Client: The target is the bacterial crossover junction endodeoxyribonuclease RuvC: MIILGIDPGTRIAGYGLIKKKSGQVIHIDNGIIDCQKIETLPGKLEHIFKSVQKLISQFHPTILAIEDIFYAKNVQSTVKLAHTRGIVILAAQMNGLEVHEISPLEVKKAVVGYGRAEKTQVQQMIKLLLKLPQIAEENASDALAVAVCVANSLRPILEKSN

The starting design is a 78-residue minibinder: QLQDVPNEFMRLNGLSSKAETAEEMEELLELRRRLMRRIRRYIEEAEDEEEREEYEQLFEFAKFAYRNLQDEYEELKQ

The two are predicted to dock like this:
């Protein structure tokens, strides 16, 4: 079972790919979708959509993991995030992925074991769990954490032997 | 069968978030103590300094998670 995590953003989005096998999470890949040189929102949305489709076609995930939308103090930022998030969900739906939405609190509890954890603690635990040579880029690390949280919430499909 | 300690830590986090009874929490507290003992053994037996430091960090995460579950357990008993 392969899980695609996405950390949506209009400047830089993060992605993480993990495999769940026999109750363990295994790193496949991670990186960013860089929109910084794209000036228009429609152009950014097109780039994100195509990038997600490319990841799906390359890695064949069956699940999209993405954070729930949360209240932000800046209305414009919230709206831009919602656009980006919607495009990612659409790409997943069109390719038959199950969409799993989780809260920031759930991510922290799953990865570090308590909800008041700092982002840096989550990033450090992701490095340890996935055996990364160094802490991943912030957006990529956040995407991996979302994927790991969803993986940890799934029941084993295979037997409980060994 | 060898289990990955970070993966066991994650499994216990998931189980702890779903625990509803004092008996479930008592069982999970024991499992977390066992995990902490396993991590301590890995620290003692590690020949690689970088690996030892990573297990020491994981022990700190396990200790904080244990303390949080212990606090929840005591609140449930009230």
């Amino acid at each position: 079972m392969i899980i695609l995590g996405i950390d949506p953003g209009t400047r830089i989005a993060g992605y993480g790919l993990i495999k769940k096998k026999s109750g363990q999470v295994i790193h496949i890949d991670n990186g960013i979708i860089d929109c910084q040189k794209i000036e228009t929102l429609p152009g950014k949305l097109e780039h994100i959509f195509k990038s997600v489709q490319k990841l799906i076609s390359q890695f064949h995930p069956t699940i999209l993991a993405i954070e729930d939308i949360f209240y932000a103090k800046n209305v414009q930022s919230t709206v831009k995030l919602a656009h980006t998030r919607g495009i990612v969900i659409l790409a997943a739906q069109m390719n038959g992925l199950e969409v799993h939405e989780i809260s920031p609190l759930e991510v922290k509890k799953a990865v570090v074991g308590y909800g008041r954890a700092e982002k840096t603690q989550v990033q450090q635990m992701i490095k340890l769990l996935l055996k990364l040579p160094q802490i991943a880029e912030e957006n990529a690390s956040d995407a991996l954490a979302v994927a790991v949280c969803v993986a940890n919430s799934l029941r084993p499909i295979l037997e409980k032997s060994n | 069968q060898l289990q990955d300690v970070p993966n066991e830590f994650m499994r216990l986090n998931g189980l702890s978030s779903k625990a509803e009874t004092a008996e479930e929490m008592e069982e999970l507290l024991e499992l977390r103590r066992r995990l902490m003992r396993r991590i301590r053994r890995y620290i003692e037996e590690a020949e690689d300094e970088e690996e030892r430091e990573e297990y020491e960090q994981l022990f700190e995460f396990a200790k904080f998670a244990y303390r949080n579950l212990q606090d929840e357990y005591e609140e449930l008993k009230q």

Where do they meet?

Consultant: Binder helix 1 lies against a largely hydrophobic target patch including Val112, Met125, Leu129 and Val148, while helix 3 runs from target Leu128 to Tyr114. All structures and outcomes here are computed predictions, not laboratory measurements.

Client: What comes of mutating binder Gln1 to Ala and Phe9 to Met?

Consultant: The design ranks about the same, so the start remains the running best. Position 1 has no stable contact either way. In helix 1, Met9 keeps the ring's contact with target Met125 but loses Val112.

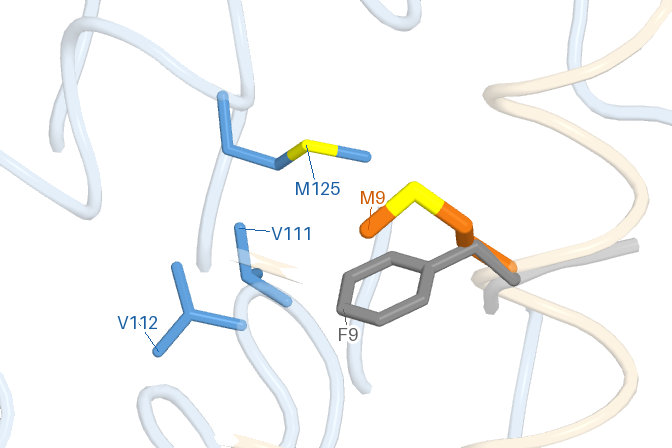
Phe9 to Met beside target Val112 and Met125, with the old side chain gray, the new orange and target residues blue. Each close-up shows one of several predicted models, with close polar atoms joined by dashes; a bond that most other predictions lack is treated as absent in the text.

Client: And Met10 to Trp, in helix 1?

Consultant: It outperforms the start in silico and becomes the running best. Trp10 keeps target Leu129, Val148 and Asn152, trades Ala110 and Val111 for Gln24, Val25 and Ala151, and hydrogen-bonds to Val148's backbone. The indole probably fills this hydrophobic site better, while supplying a donor that methionine lacks.

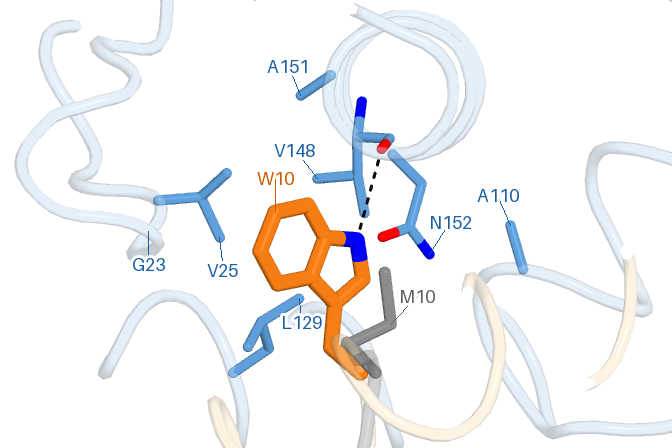
Met10 to Trp among target Val25, Leu129, Val148 and Asn152.

Client: What about Asn68 to Glu, in helix 3?

Consultant: The ranking holds level, and the mutation is dropped. Glu68 still touches target Tyr114 and adds a salt bridge to Lys109, without evident benefit.

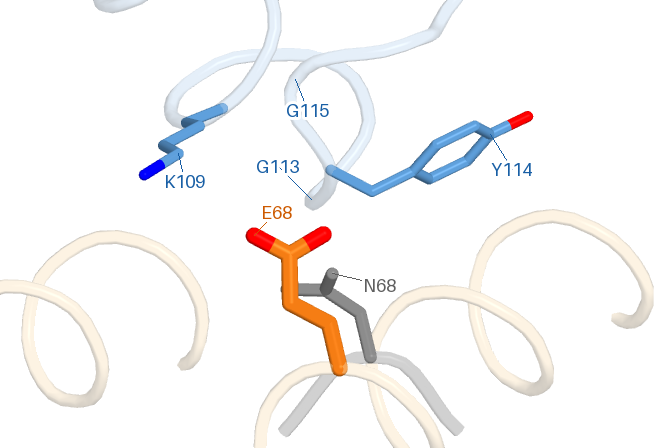
Asn68 to Glu near target Lys109 and Tyr114.

Client: Asn7 to Asp with Phe64 to Ile?

Consultant: That pair underperforms the running best in silico. Asp7 hydrogen-bonds to target Gln24 but loses Leu129 and the bond to Val25's backbone, plausibly because a carboxylate cannot donate. Ile64 still meets target Tyr114, though it may share the blame.

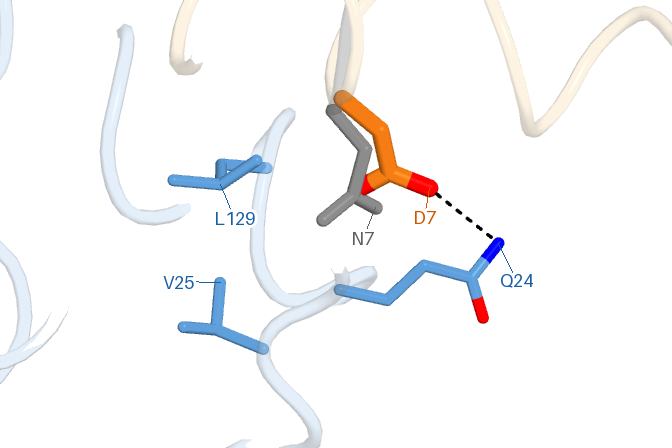
Asn7 to Asp beside target Gln24, Val25 and Leu129.

Client: How do Gln3 to Glu, Glu54 to Gln and Leu58 to Ile fare?

Consultant: They roughly tie with the running best and are not kept. In helix 3, Gln54 loses a salt bridge to target Lys127, and Ile58 shifts from target Met125 to Leu128. Position 3 stays unengaged.

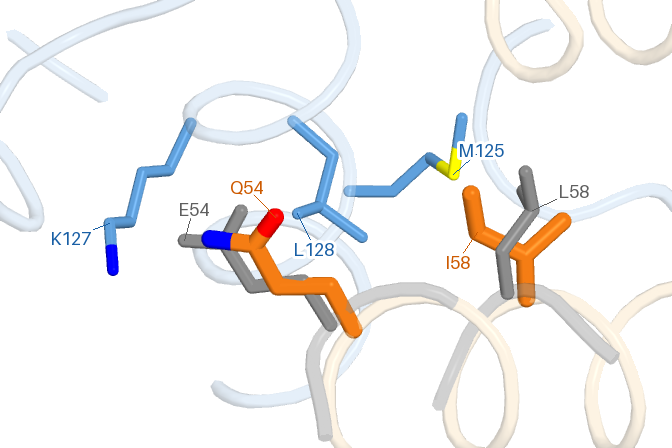
Glu54 to Gln and Leu58 to Ile near target Met125, Lys127 and Leu128.

Client: And the round with Pro6 to Ala, Asn7 to Gln and Phe9 to His?

Consultant: It ranks higher, and all three carry forward. Ala6 keeps target Leu128 and Leu129, and may suit the helix better than proline. The longer Gln7 hydrogen-bonds to the target backbone at Leu129 as well as Val25. His9 replaces packing against target Val112 with a bond to its backbone. No mutation can be credited alone.

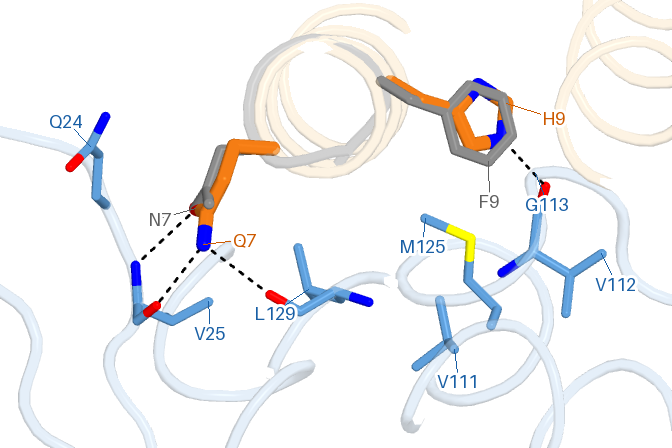
Asn7 to Gln and Phe9 to His with target Val25, Val112, Met125 and Leu129.

Client: What of Leu2 to Trp and Gln7 to Val?

Consultant: This design ranks lower. Trp2 loses leucine's contact with target Leu128. Val7, short and nonpolar, gives up both backbone hydrogen bonds and only grazes the target. Either loss could matter.

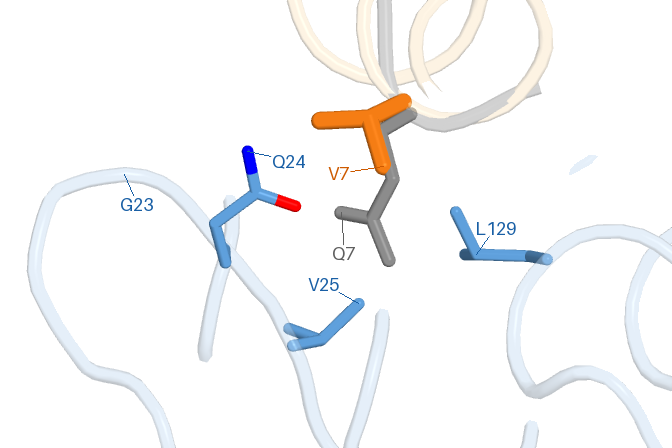
Gln7 to Val near target Gln24, Val25 and Leu129.

Client: Ala6 to Lys, Gly14 to Thr and Leu58 to Ser?

Consultant: They underperform in silico by a wide margin. Previously, Ala6 sat against target Leu128 and Leu129, Gly14 brushed Asn152, and Leu58 met Met125. The mutant cannot be placed reliably, so crowding and lost hydrophobic packing are only guesses.

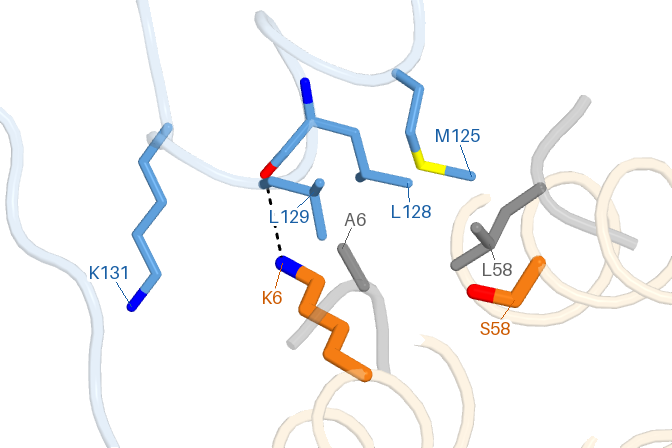
Ala6 to Lys and Leu58 to Ser with target Met125, Leu128 and Leu129.

Client: What happens with Leu58 to Tyr and Phe64 to Tyr?

Consultant: The result ranks far lower. Tyr58 keeps target Met125 and adds Leu128, while Tyr64 stays on target Tyr114. Binder Ala6 and Glu54 both lose Leu128, so the bulkier Tyr58 may displace its neighbors, but its effect is not isolated.

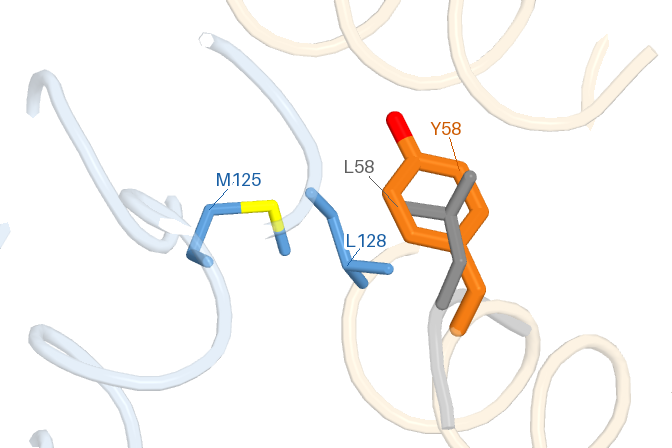
Leu58 to Tyr beside target Met125 and Leu128.

Client: And Trp10 to Glu with Glu60 to Ser?

Consultant: In silico, the pair heavily underperforms the running best. Glu10 gains a salt bridge to target Arg155 and a hydrogen bond to Asn152, but loses Val25, Ala151 and the bond to Val148's backbone. Position 60 makes no lasting contact, so the likely cause is swapping a large ring for a charge in hydrophobic surroundings.

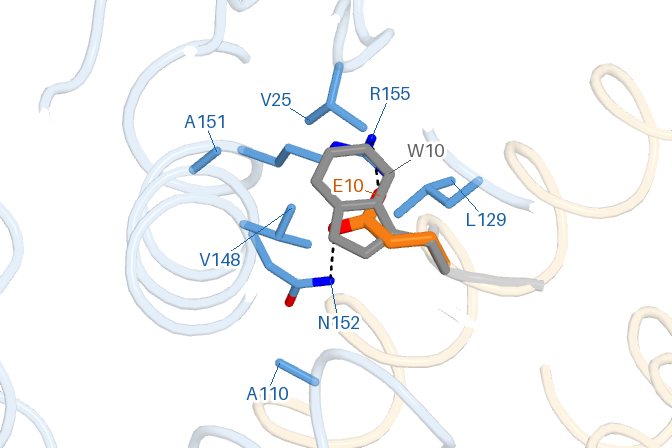
Trp10 to Glu among target Val25, Val148, Asn152 and Arg155.

Client: How about Lys18 to Arg and Asn68 to Tyr?

Consultant: The ranking barely moves, and neither is kept. Arg18, in helix 1, bonds to target Asn152's backbone just as lysine does. Tyr68 turns a glancing contact into packing against target Tyr114 and Lys109, with a hydrogen bond to the latter, yet brings no predicted gain.

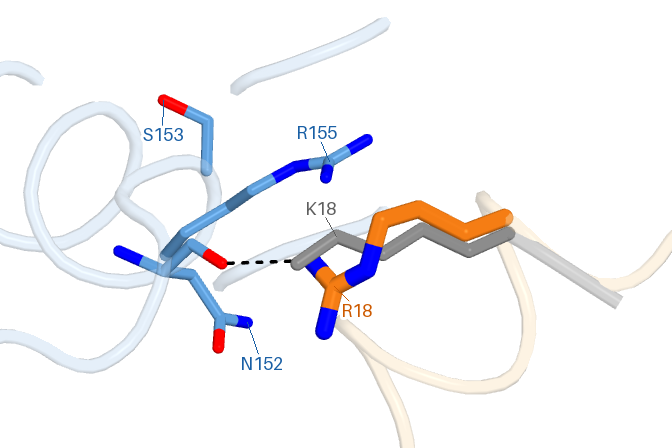
Lys18 to Arg near target Asn152, Ser153 and Arg155.

Client: His9 to Ile and Phe64 to Thr?

Consultant: They rank on a par with the running best, which stands. Ile9 keeps target Met125 without histidine's bond to Val112, and Thr64 still reaches target Tyr114. Neither ring seems essential.

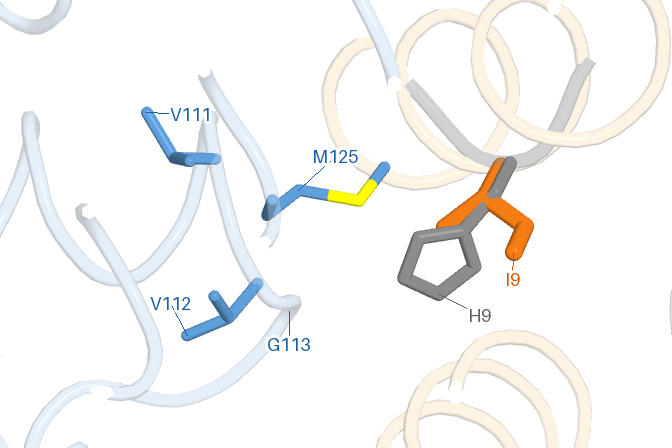
His9 to Ile beside target Val112 and Met125.

Client: What do Gln3 to Tyr, Lys18 to Leu and Gln57 to Leu do?

Consultant: They leave the ranking essentially unchanged and are set aside. Tyr3 moves a backbone hydrogen bond from target Leu129 to Val25, Leu18 loses target Asn152, and Leu57 retains target Gln124. Gains and losses may cancel.

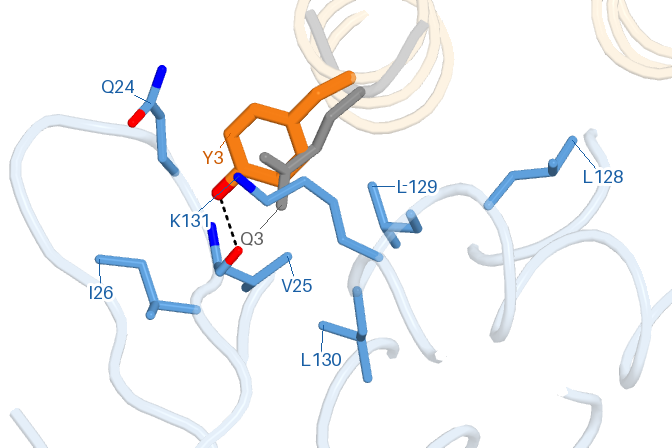
Gln3 to Tyr near target Val25, Leu129 and Lys131.

Client: And Gln7 to Glu, Arg11 to His and Ala65 to Gly?

Consultant: Together they rank lower. Glu7 still lies against target Gln24 and Leu129 but loses both backbone bonds, again suggesting that a donor matters. Position 11 only skims target Asn152 either way, while Gly65 loosens contact with target Gly113, which may contribute.

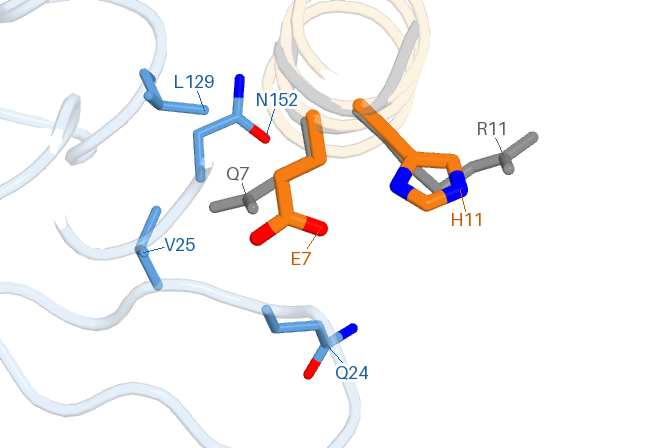
Gln7 to Glu and Arg11 to His with target Gln24, Val25, Leu129 and Asn152.

Client: What about Phe64 to Gly with Asn68 to Glu?

Consultant: This round outperforms the running best in silico, and both mutations are kept. Gly64 nearly lets go of target Tyr114, while Glu68 packs against it, forms a salt bridge with Lys109 and bonds to Gly115's backbone. Glu68 alone makes no difference in an earlier design, so removing the ring may help it settle, although helix 1 also differs now.

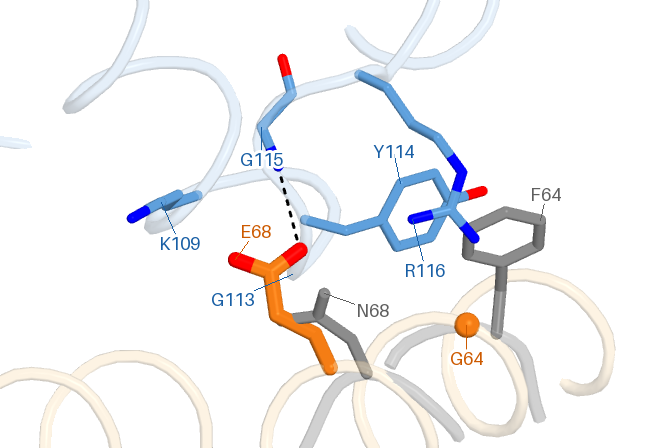
Phe64 to Gly and Asn68 to Glu near target Lys109, Tyr114 and Gly115.

Client: And Glu27 to Leu, in helix 2?

Consultant: It ranks much the same and is left out. Neither side chain makes a consistent contact with the target.

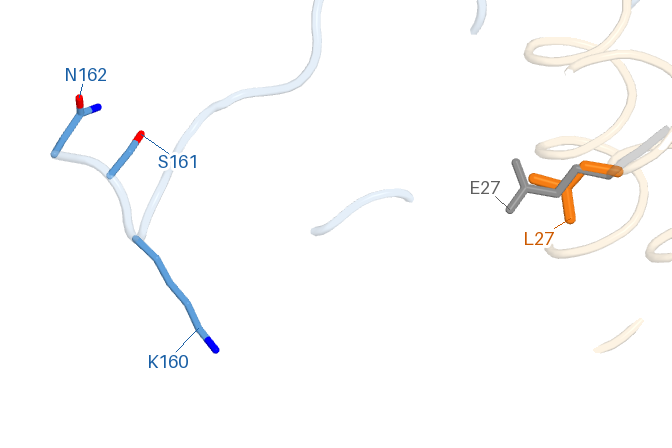
Glu27 to Leu with target Lys160, Ser161 and Asn162.

Client: Which design is best overall?

Consultant: The one carrying Ala6, Gln7, His9, Trp10, Gly64 and Glu68, which ranks far higher than the start and has a confidently predicted interface: QLQDVAQEHWRLNGLSSKAETAEEMEELLELRRRLMRRIRRYIEEAEDEEEREEYEQLFEFAKGAYRELQDEYEELKQ

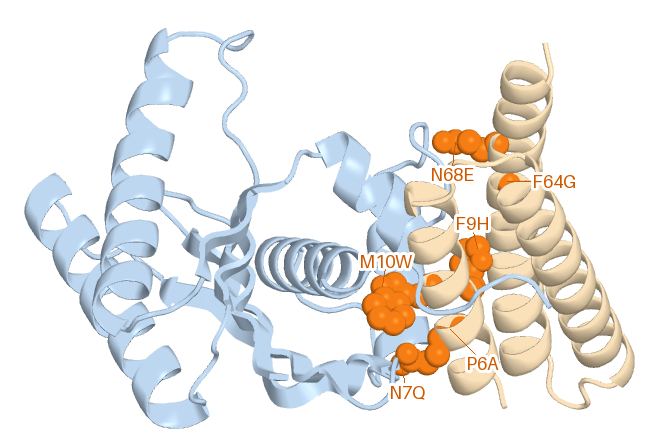
The final complex, with the target pale blue, the binder pale orange and side chains that differ from the start as orange spheres.

Client: So what does this target want from a binder?

Consultant: On helix 1, the predictions favor tryptophan at position 10, filling the site between target Val25, Leu129 and Val148, and an amide at 7 that can donate to the target backbone. Small alanine fits at 6, while 9 accepts several side chains that reach target Met125.

On helix 3, they favor a medium aliphatic residue at 58, and glutamate at 68 facing target Lys109 when paired with glycine at 64. Binder Asn13 and Phe61 also carry contacts, though no round tests them.

They disfavor an acid at 10, acids or valine at 7, and the combinations containing lysine at 6 or serine or tyrosine at 58. Each of those warnings comes from mutations made together, so the individual blame is an inference.